# Designing a nanobody against an ASCH domain-containing protein

The target, an ASCH domain-containing protein from Betaproteobacteria: MSWKLALPLWIRRLTLGTARYRWERVEDTPDEPAPGVIYLIGDGPEAWSAAMVCPCGCEALVSLSLIPTDRPRWKASVSPAGEISLHPSVWRKRGCRSHYSVVRGKIVWARGRARAPD

The starting binder, a nanobody (VHH) of 126 residues: DVQLVESGGGLVQAGGSLRLSCAASGFTFRTRYMYWGRQAPGKGREWVSGINNDGADTAYASSVKGRFTISRDNAKNTLYLQMNNLKPEDTALYYCVKDRYNINIDNLRDEFADYWGQGTQVTVSS

The two are predicted to dock like this:
């Protein structure tokens, strides 16, 4: 199935922006990261980064530091139903410059060009 | 097995230019953040530049910003560093680096760098 490779950007963004994201715990950055999955990456009891294929459809692998002393830094939480959230919002300062939150598995797009949360 | 092979170093006069290459194999290059580091004689390792997986985001150490340009060609599994206006203080062994976790292009943490190339020597004469 390679239909996603041929699809226009706006279709990919609609698909990824409305998907319910799953999560997977992995030890290393995946060789073939799947769209619609948030990877929690680390080789110990705590994950050190979260990574996902950008929901805007630009194909970038977005990586977010989960390390408490980093700036910026994110927290990942999973509800009892297995729904992942990321806090704070993701705001890419370069590339596609997408700005969104991940709330219980869904992408919530920010409006405007607000300042980065940290 | 992961291999990172740097090339393009050499002896150059101050003000000159060099282009470094790093051929990568043994992993999926297009999903990894990549970095250039360097080690001058008698000094510790220094992060020089980083680039995200598709090349849209780049970062540079303040000492090289405006003179060096990092880039990549994912079809050729190759990382590049264009170095312009070279100065004697740029003399170092330059190596490319693969991070295990893709945490941040703005720095490189030694504890998360999992593979280093052998390096290519750059010597800038005055």
């Amino acid at each position: 199935m390679s239909w996603k490779l041929a699809l226009p950007l706006w279709i990919r963004r609609l698909t990824l922006g409305t998907a319910r994201y799953r999560w997977e715990r992995v030890e290393d950055t995946p060789d073939e990261p799947a769209p619609g999955v948030i990877y929690l990456i680390g080789d110990g009891p705590e994950a050190w980064s979260a990574a996902m294929v950008c929901p805007c459809g630009c194909e970038a692998l977005v990586s977010l530091s989960l390390i408490p002393t980093d700036r910026p830094r994110w927290k990942a939480s999973v509800s009892p139903a297995g729904e992942i959230s990321l806090h704070p919002s993701v705001w890419r300062k370069r590339g596609c410059r997408s700005h969104y939150s991940v709330v219980r598995g869904k992408i919530v797009w920010a409006r405007g060009r607000a300042r980065a949360p940290d | 097995d992961v291999q990172l092979v740097e090339s393009g170093g050499g002896l150059v006069q101050a003000g000159g230019s060099l282009r470094l290459s790093c051929a990568a194999s043994g992993f999926t290059f297009r999903t990894r953040y990549m970095y250039w580091g360097r080690q001058a004689p008698g000094k510790g390792r220094e992060w020089v530049s980083g680039i995200n997986n598709d090349g849209a985001d780049t970062a540079y150490a303040s000492s090289v910003k405006g003179r060096f340009t990092i880039s990549r060609d994912n079809a050729k599994n190759t990382l590049y560093l264009q170095m312009n206006n070279l100065k004697p203080e740029d003399t170092a062994l330059y190596y490319c680096v693969k991070d295990r976790y893709n945490i941040n292009i703005d720095n490189l943490r030694d504890e998360f760098a999992d593979y280093w190339g052998q390096g290519t020597q750059v010597t800038v004469s005055s």

The site on the target centres on strands carrying Ile41, Trp48, Ser49, Leu61, Ser63 and Ser65. Around them lie an acidic loop from Glu27 to Glu32, a turn with Gly42 and Asp43, a loop with Ile67 and Asp70, and another with Arg92 and Arg94. The nanobody approaches with its binding loops, CDR1, CDR2 and CDR3. Residues are numbered sequentially along each chain, not by an antibody scheme.

All structures here, and all verdicts on whether a change helps binding, come from computation rather than measurement. Each variant is built from and compared with the reference, meaning the best design so far, which is initially the starting nanobody.

## CDR1 and CDR2 at the rim

Q: What happens when R30K in CDR1 is combined with D54T in CDR2?

A: The pair is predicted to be harmless, and the reference stays. Binder Arg30 forms a salt bridge with target Glu32, whereas lysine keeps the charge but finds no lasting partner. Binder Asp54 only grazes target Ala60, and threonine settles against it. A small loss and a small gain may cancel, or neither may matter much.

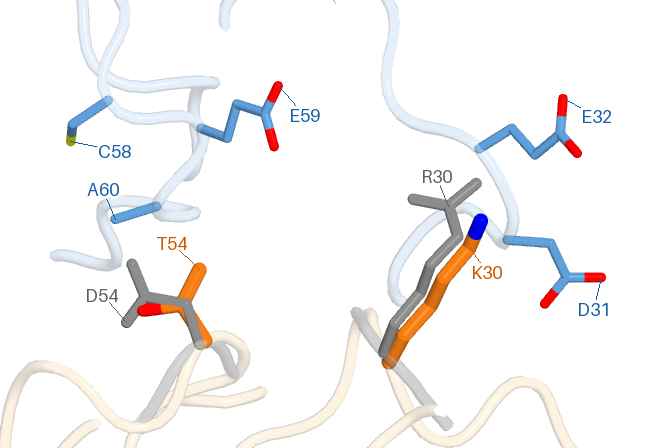
R30K and D54T near target Asp31, Glu32, Glu59 and Ala60, with old side chains in gray, new ones in orange and target residues in blue. Dashes in these pictures mark polar contacts in a single prediction; some don't hold up in repeat predictions, and the text doesn't count them.

Q: What does R30S do on its own?

A: It is level with the reference by the score and is not adopted. The short, neutral serine gives up the salt bridge to target Glu32. Elsewhere, the backbone of binder Ala56 gains a hydrogen bond to target Arg94, while contacts with target Leu61, Ser63 and Ile67 drop away. Since both lysine and serine are tolerated, the bridge seems to contribute little, as is common where water competes for the charges.

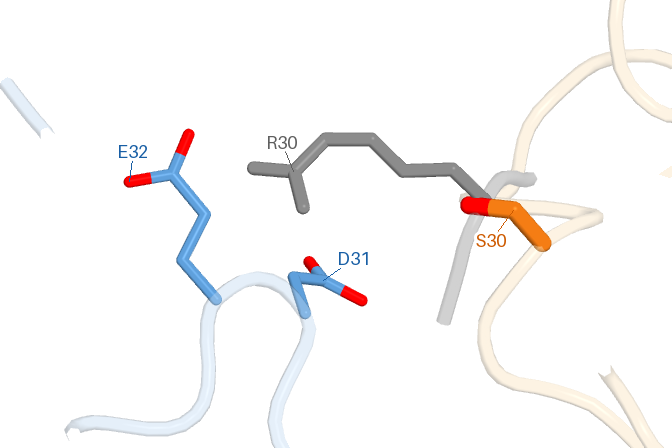
R30S beside target Asp31 and Glu32.

## CDR3 against the strands

Q: How does Y101D fare?

A: This variant is far less likely to bind, by the model, and is dropped. Binder Tyr101 lies against target Ile41 and Gly42, hydrogen-bonds to Asp43, and uses its backbone to bond to Ser49. With aspartate, the model cannot place the nanobody reliably, so there are no new contacts to describe. Losing the broad ring and bringing a negative charge near target Asp43 are both plausible causes.

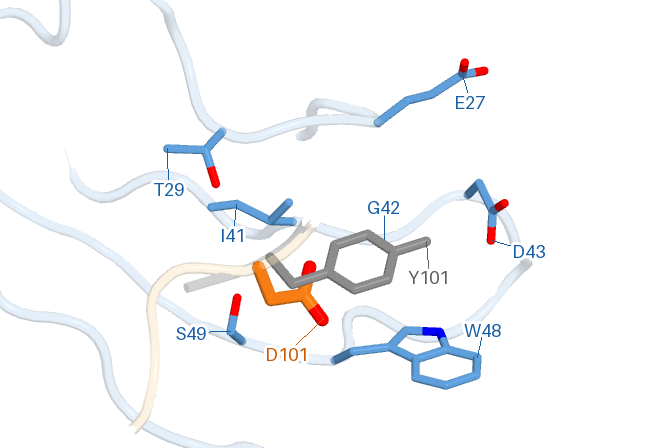
Y101D, laid onto the reference pose, among target Ile41, Gly42, Asp43, Trp48 and Ser49.

Q: What is the effect of Y101F together with N102R?

A: The pair is predicted to destabilize the complex and is set aside. Binder Phe101 keeps the packing and backbone bond of tyrosine and also touches target Trp48, but has no hydroxyl to offer target Asp43. Binder Asn102 rests on target Thr29 and bonds through its backbone to Ser63. Arginine loses that bond, instead hydrogen-bonding to Thr29 and lying against Thr29 and Leu61.

The neighbours shift too: binder Arg32 replaces Arg100 as the partner of target Asp28, binder Ile103 leaves target Ser65, and binder Ala56 meets target Arg94. The missing hydroxyl, the bulkier arginine or both could be responsible.

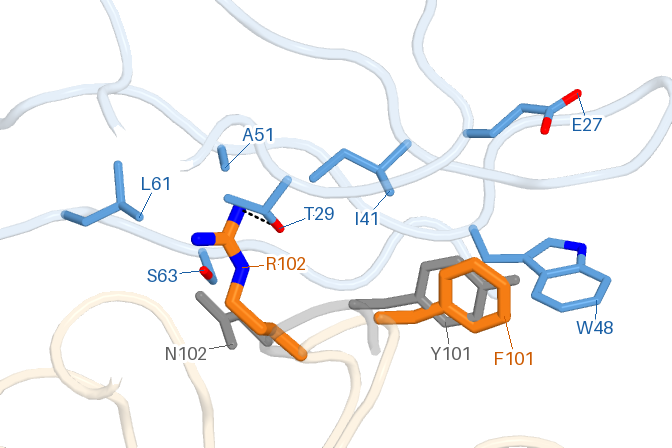
Y101F and N102R with target Thr29, Ile41, Trp48, Leu61 and Ser63.

## CDR2 and CDR1 beside the acidic residues

Q: What does D54Y do in CDR2?

A: It is predicted to be harmful, so the reference stands. Where binder Asp54 hardly reaches target Ala60, tyrosine spreads over both Glu59 and Ala60. The added contact does not explain the decline. Because the variant with threonine here is tolerated, this position may simply suit a small side chain better than a large ring.

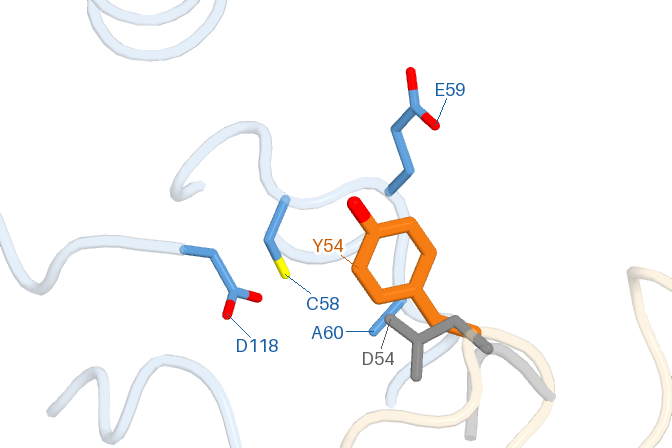
D54Y near target Cys58, Glu59, Ala60 and Asp118.

Q: And T31E in CDR1?

A: The variant is inferior by the score and is discarded. Binder Thr31 rests on target Pro33, and with glutamate no dependable arrangement of the complex emerges. Target Pro33 directly follows Asp31 and Glu32, so a longer, negatively charged side chain may be repelled by that loop.

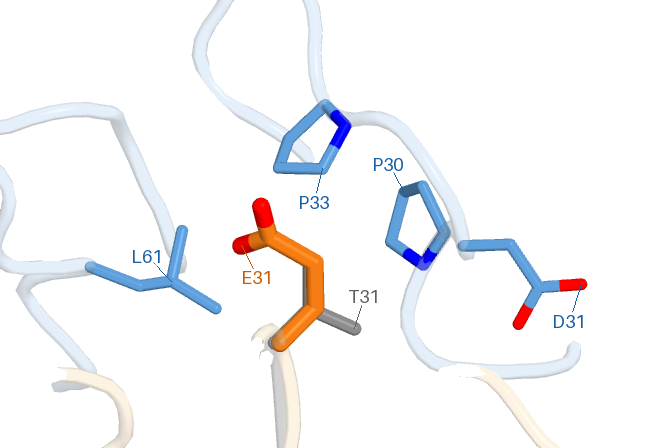
T31E near target Pro30, Asp31, Pro33 and Leu61.

Q: How does T28S, also in CDR1, compare?

A: It is predicted to be harmless, and the reference is unchanged. Binder Thr28 sits against target Asp31. Serine keeps that contact and adds a hydrogen bond to the backbone of the same residue. Both side chains are small and carry a hydroxyl, which suggests that the methyl group of threonine is dispensable.

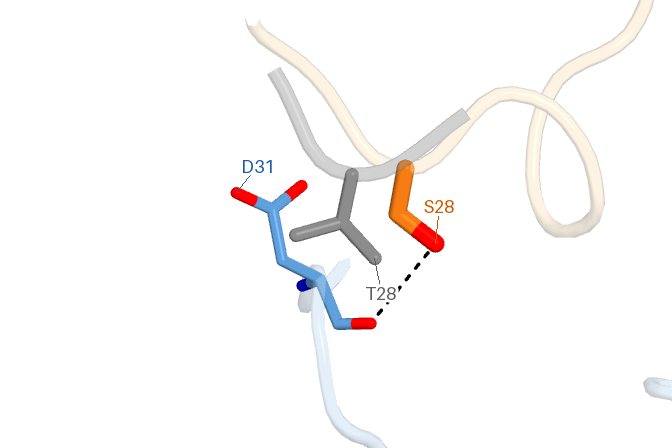
T28S beside target Asp31.

## The charged flanks of CDR3

Q: What comes of R109Y?

A: The variant is about as likely to bind as the reference, by the model, and is not carried forward. Binder Arg109 lies along target Ile67 and forms a salt bridge with Asp70. Tyrosine touches both and hydrogen-bonds to Asp70. A positive charge therefore seems optional, at least when the replacement offers a nonpolar surface and a hydrogen-bond donor.

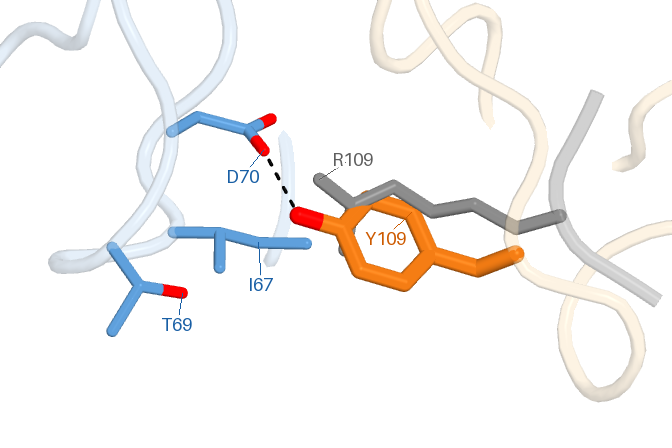
R109Y with target Ile67, Thr69 and Asp70.

Q: What about R100Q?

A: It is predicted to leave the stability of the complex about the same, so the reference stays. Binder Arg100 forms salt bridges with target Asp28 and Asp43. Glutamine loses these, keeps the backbone hydrogen bond to target Thr29, and bonds to the backbone of Glu27. Meanwhile binder Arg32 pairs with target Asp28, which may make up for the missing charge.

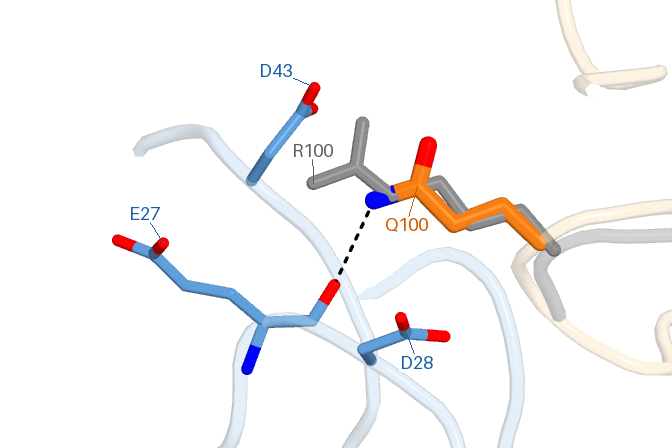
R100Q among target Glu27, Asp28 and Asp43.

## From the Arg94 loop to Trp48 and Ser63

Q: What does A56L do in CDR2?

A: It is predicted to be helpful, and this variant becomes the reference. Binder Ala56 barely reaches target Arg94 and Gly95. Leucine packs against Arg94, and its backbone hydrogen-bonds to that residue. Arginine has a long hydrocarbon stem, so a larger nonpolar neighbour plausibly gains by covering it.

The rest of the interface adjusts as well. Binder Asn102 now bonds to target Ser63 through its side chain instead of its backbone, binder Tyr33 loses its hydrogen bond to Ser63, and binder Asn53 stops packing on target Leu61. Binder Asp114 also comes near the like-charged target Asp28. The predicted gain is the net result of all this.

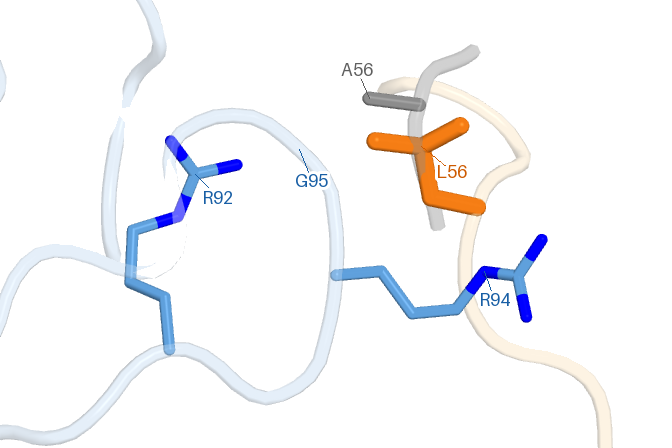
A56L beside target Arg92, Arg94 and Gly95.

Q: How does I103T in CDR3 perform?

A: It is superior by the score, and the reference now carries A56L and I103T. Binder Ile103 lies against target Trp48 and Ile67, and threonine keeps both contacts, while binder Asn104 newly touches target Asp70. Threonine is branched like isoleucine but smaller and more polar, and may let the loop seat more comfortably. The contacts alone offer little explanation.

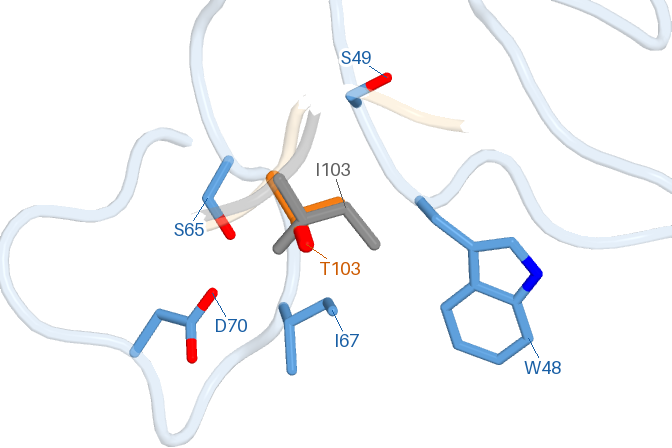
I103T among target Trp48, Ser49, Ser65, Ile67 and Asp70.

Q: What follows from F112R, further along CDR3?

A: The substitution is predicted to destabilize the complex and is rejected. Binder Phe112 spans target Trp48 and Ile67, whereas arginine touches only Trp48. A flat, nonpolar ring probably covers this hydrophobic patch better than a flexible, charged chain.

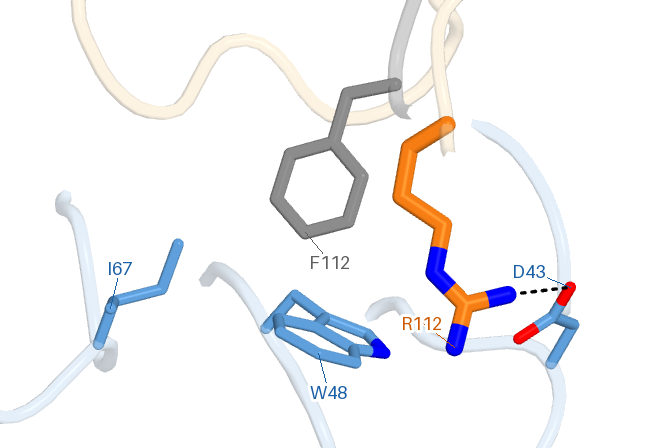
F112R near target Asp43, Trp48 and Ile67.

Q: How does the design respond to Y33N in CDR1?

A: It becomes less likely to bind, by the model, so Tyr33 is retained. In the reference, this binder ring rests on target Ser63, and the shorter asparagine makes no persistent contact. The hydrogen bond from tyrosine is already absent in this reference, so the cost probably reflects lost reach and packing.

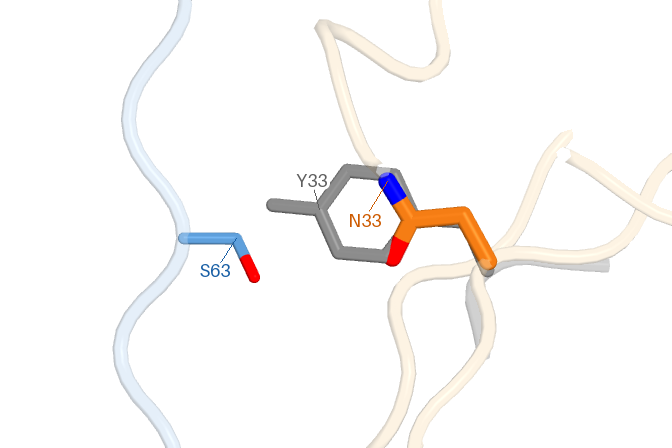
Y33N beside target Ser63.

## The outer loops of the site

Q: What does L56F do in CDR2?

A: It is predicted to be harmless, and leucine stays. Binder Leu56 lies on target Arg94, and phenylalanine extends this contact to Gly95. A backbone-to-backbone hydrogen bond also appears between binder Arg100 and target Thr29. With both side chains ahead of alanine, the position appears to reward nonpolar bulk, with no further return beyond leucine.

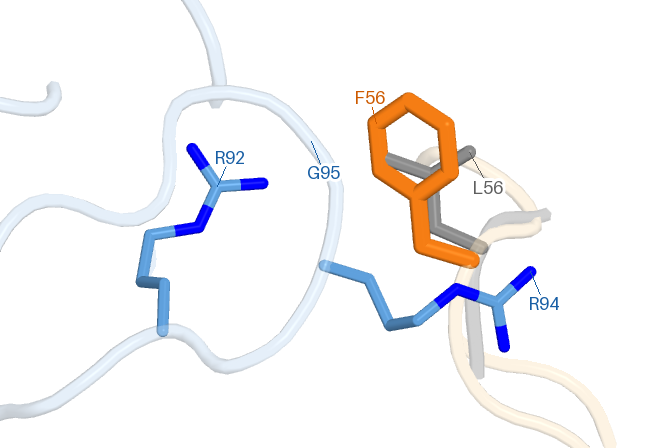
L56F with target Arg92, Arg94 and Gly95.

Q: And D106W in CDR3?

A: The score does not separate it from the reference, which is kept. Binder Asp106 only brushes target Arg71, and tryptophan finds no stable contact at all. Binder Asn104 also lets go of target Asp70. Position 106 probably faces mostly solvent, where a large ring has little to cover.

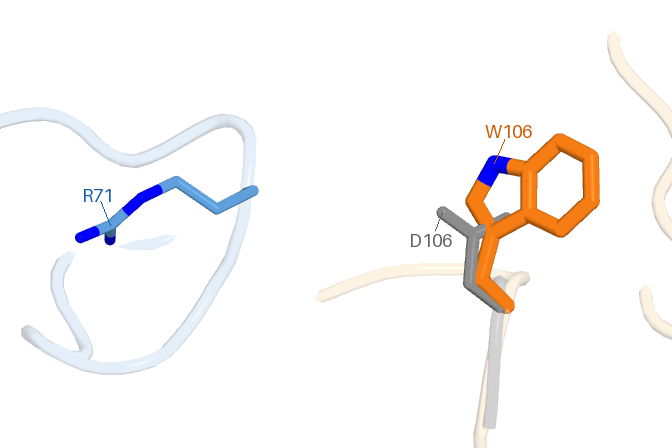
D106W near target Arg71.

Q: What happens when T28I in CDR1 is paired with R109G in CDR3?

A: The pair is predicted to be very harmful and is not kept. In this reference, binder Thr28 both touches and hydrogen-bonds to target Asp31, and isoleucine keeps only the packing. Glycine at binder position 109 gives up the contact with target Ile67 and the salt bridge to Asp70. A backbone bond gained between binder Arg100 and target Thr29 does not compensate.

The tolerated Ser28 and Tyr109 each preserve a polar link to the target, which these substitutions remove. Glycine may also make CDR3 floppier. Neither substitution is tested alone, so the blame cannot be divided.

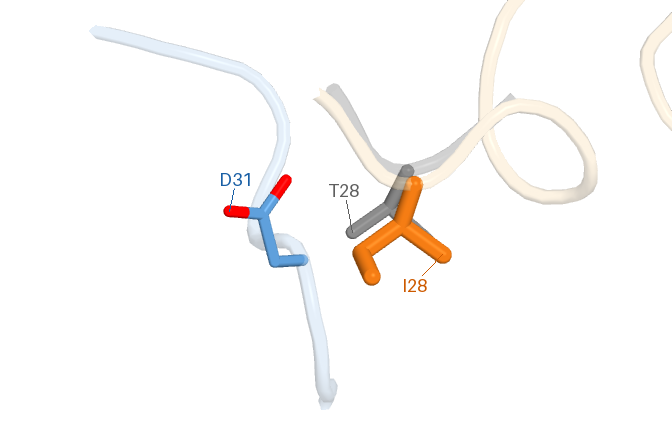
T28I beside target Asp31.

Q: What is the effect of D99T with D106R, both in CDR3?

A: The pair is predicted to stabilize the complex, and the variant becomes the reference. Binder position 99 has no regular contact with the target before or after. Binder Arg106 has none either, and the old aspartate only skims target Arg71.

The changes appear elsewhere. Binder Arg30 bonds to the backbone of target Asp31, the backbone of binder Asn102 bonds to target Ser49, and binder Thr103 reaches target Ser65. In exchange, binder Arg32 and Arg100 lose contacts with target Thr29, and Arg100 no longer packs on Asp28. Making the nanobody less negative may suit this largely acidic site, or CDR3 may settle differently. The contacts do not decide this, and neither substitution can be credited alone.

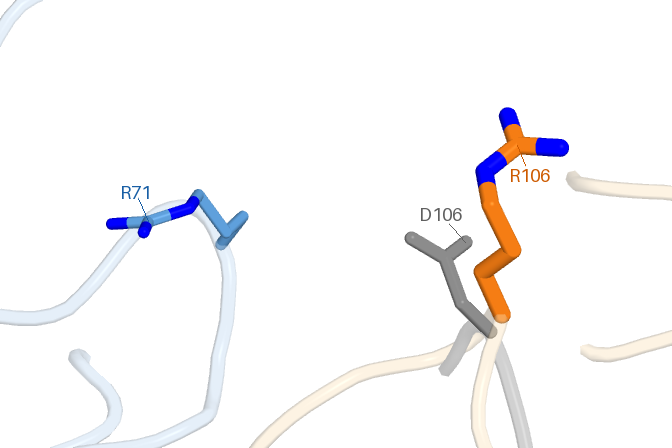
D106R near target Arg71.

## What this target wants from a binder

The best design overall carries A56L, D99T, I103T and D106R. It is far superior to the starting nanobody by the score, and its interface is modelled with confidence.

Its sequence: DVQLVESGGGLVQAGGSLRLSCAASGFTFRTRYMYWGRQAPGKGREWVSGINNDGLDTAYASSVKGRFTISRDNAKNTLYLQMNNLKPEDTALYYCVKTRYNTNIRNLRDEFADYWGQGTQVTVSS

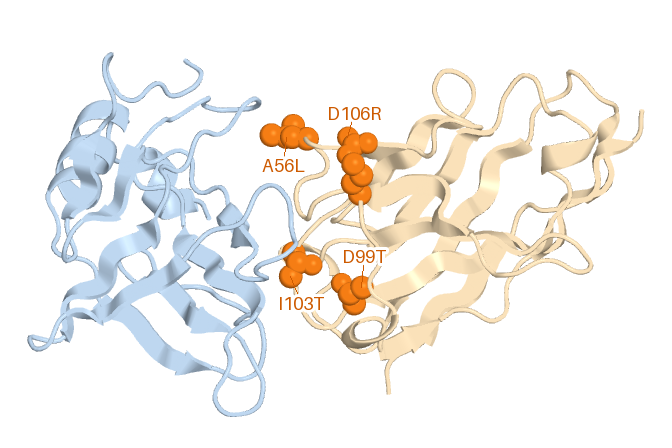
The whole final complex, with the target in pale blue, the binder in pale orange and the side chains that differ from the start as orange spheres.

The predictions favor a binder that covers the target's strands with aromatic rings: Tyr101 on target Ile41, Gly42 and Trp48, with a hydrogen bond to Asp43; Phe112 across target Trp48 and Ile67; and Tyr33 on target Ser63. Among these, they favor the compact Thr103 against target Ser65 and Ile67. Binder Asn102 bonds to target Ser49 and Ser63, though its own importance is not isolated.

Toward the rim, they favor leucine or phenylalanine at binder position 56 against target Arg94. A small hydroxyl side chain suits position 28 beside target Asp31, and arginine or tyrosine suits position 109, reaching target Ile67 and Asp70. The salt bridges from binder Arg30 and Arg100 appear individually replaceable, and exchanging the aspartates at 99 and 106 for threonine and arginine is favored as a pair.

The predictions argue against acidic side chains at binder positions 31 and 101, tyrosine at 54, asparagine at 33 and arginine at 112. They also disfavor Y101F combined with N102R, and especially T28I combined with R109G.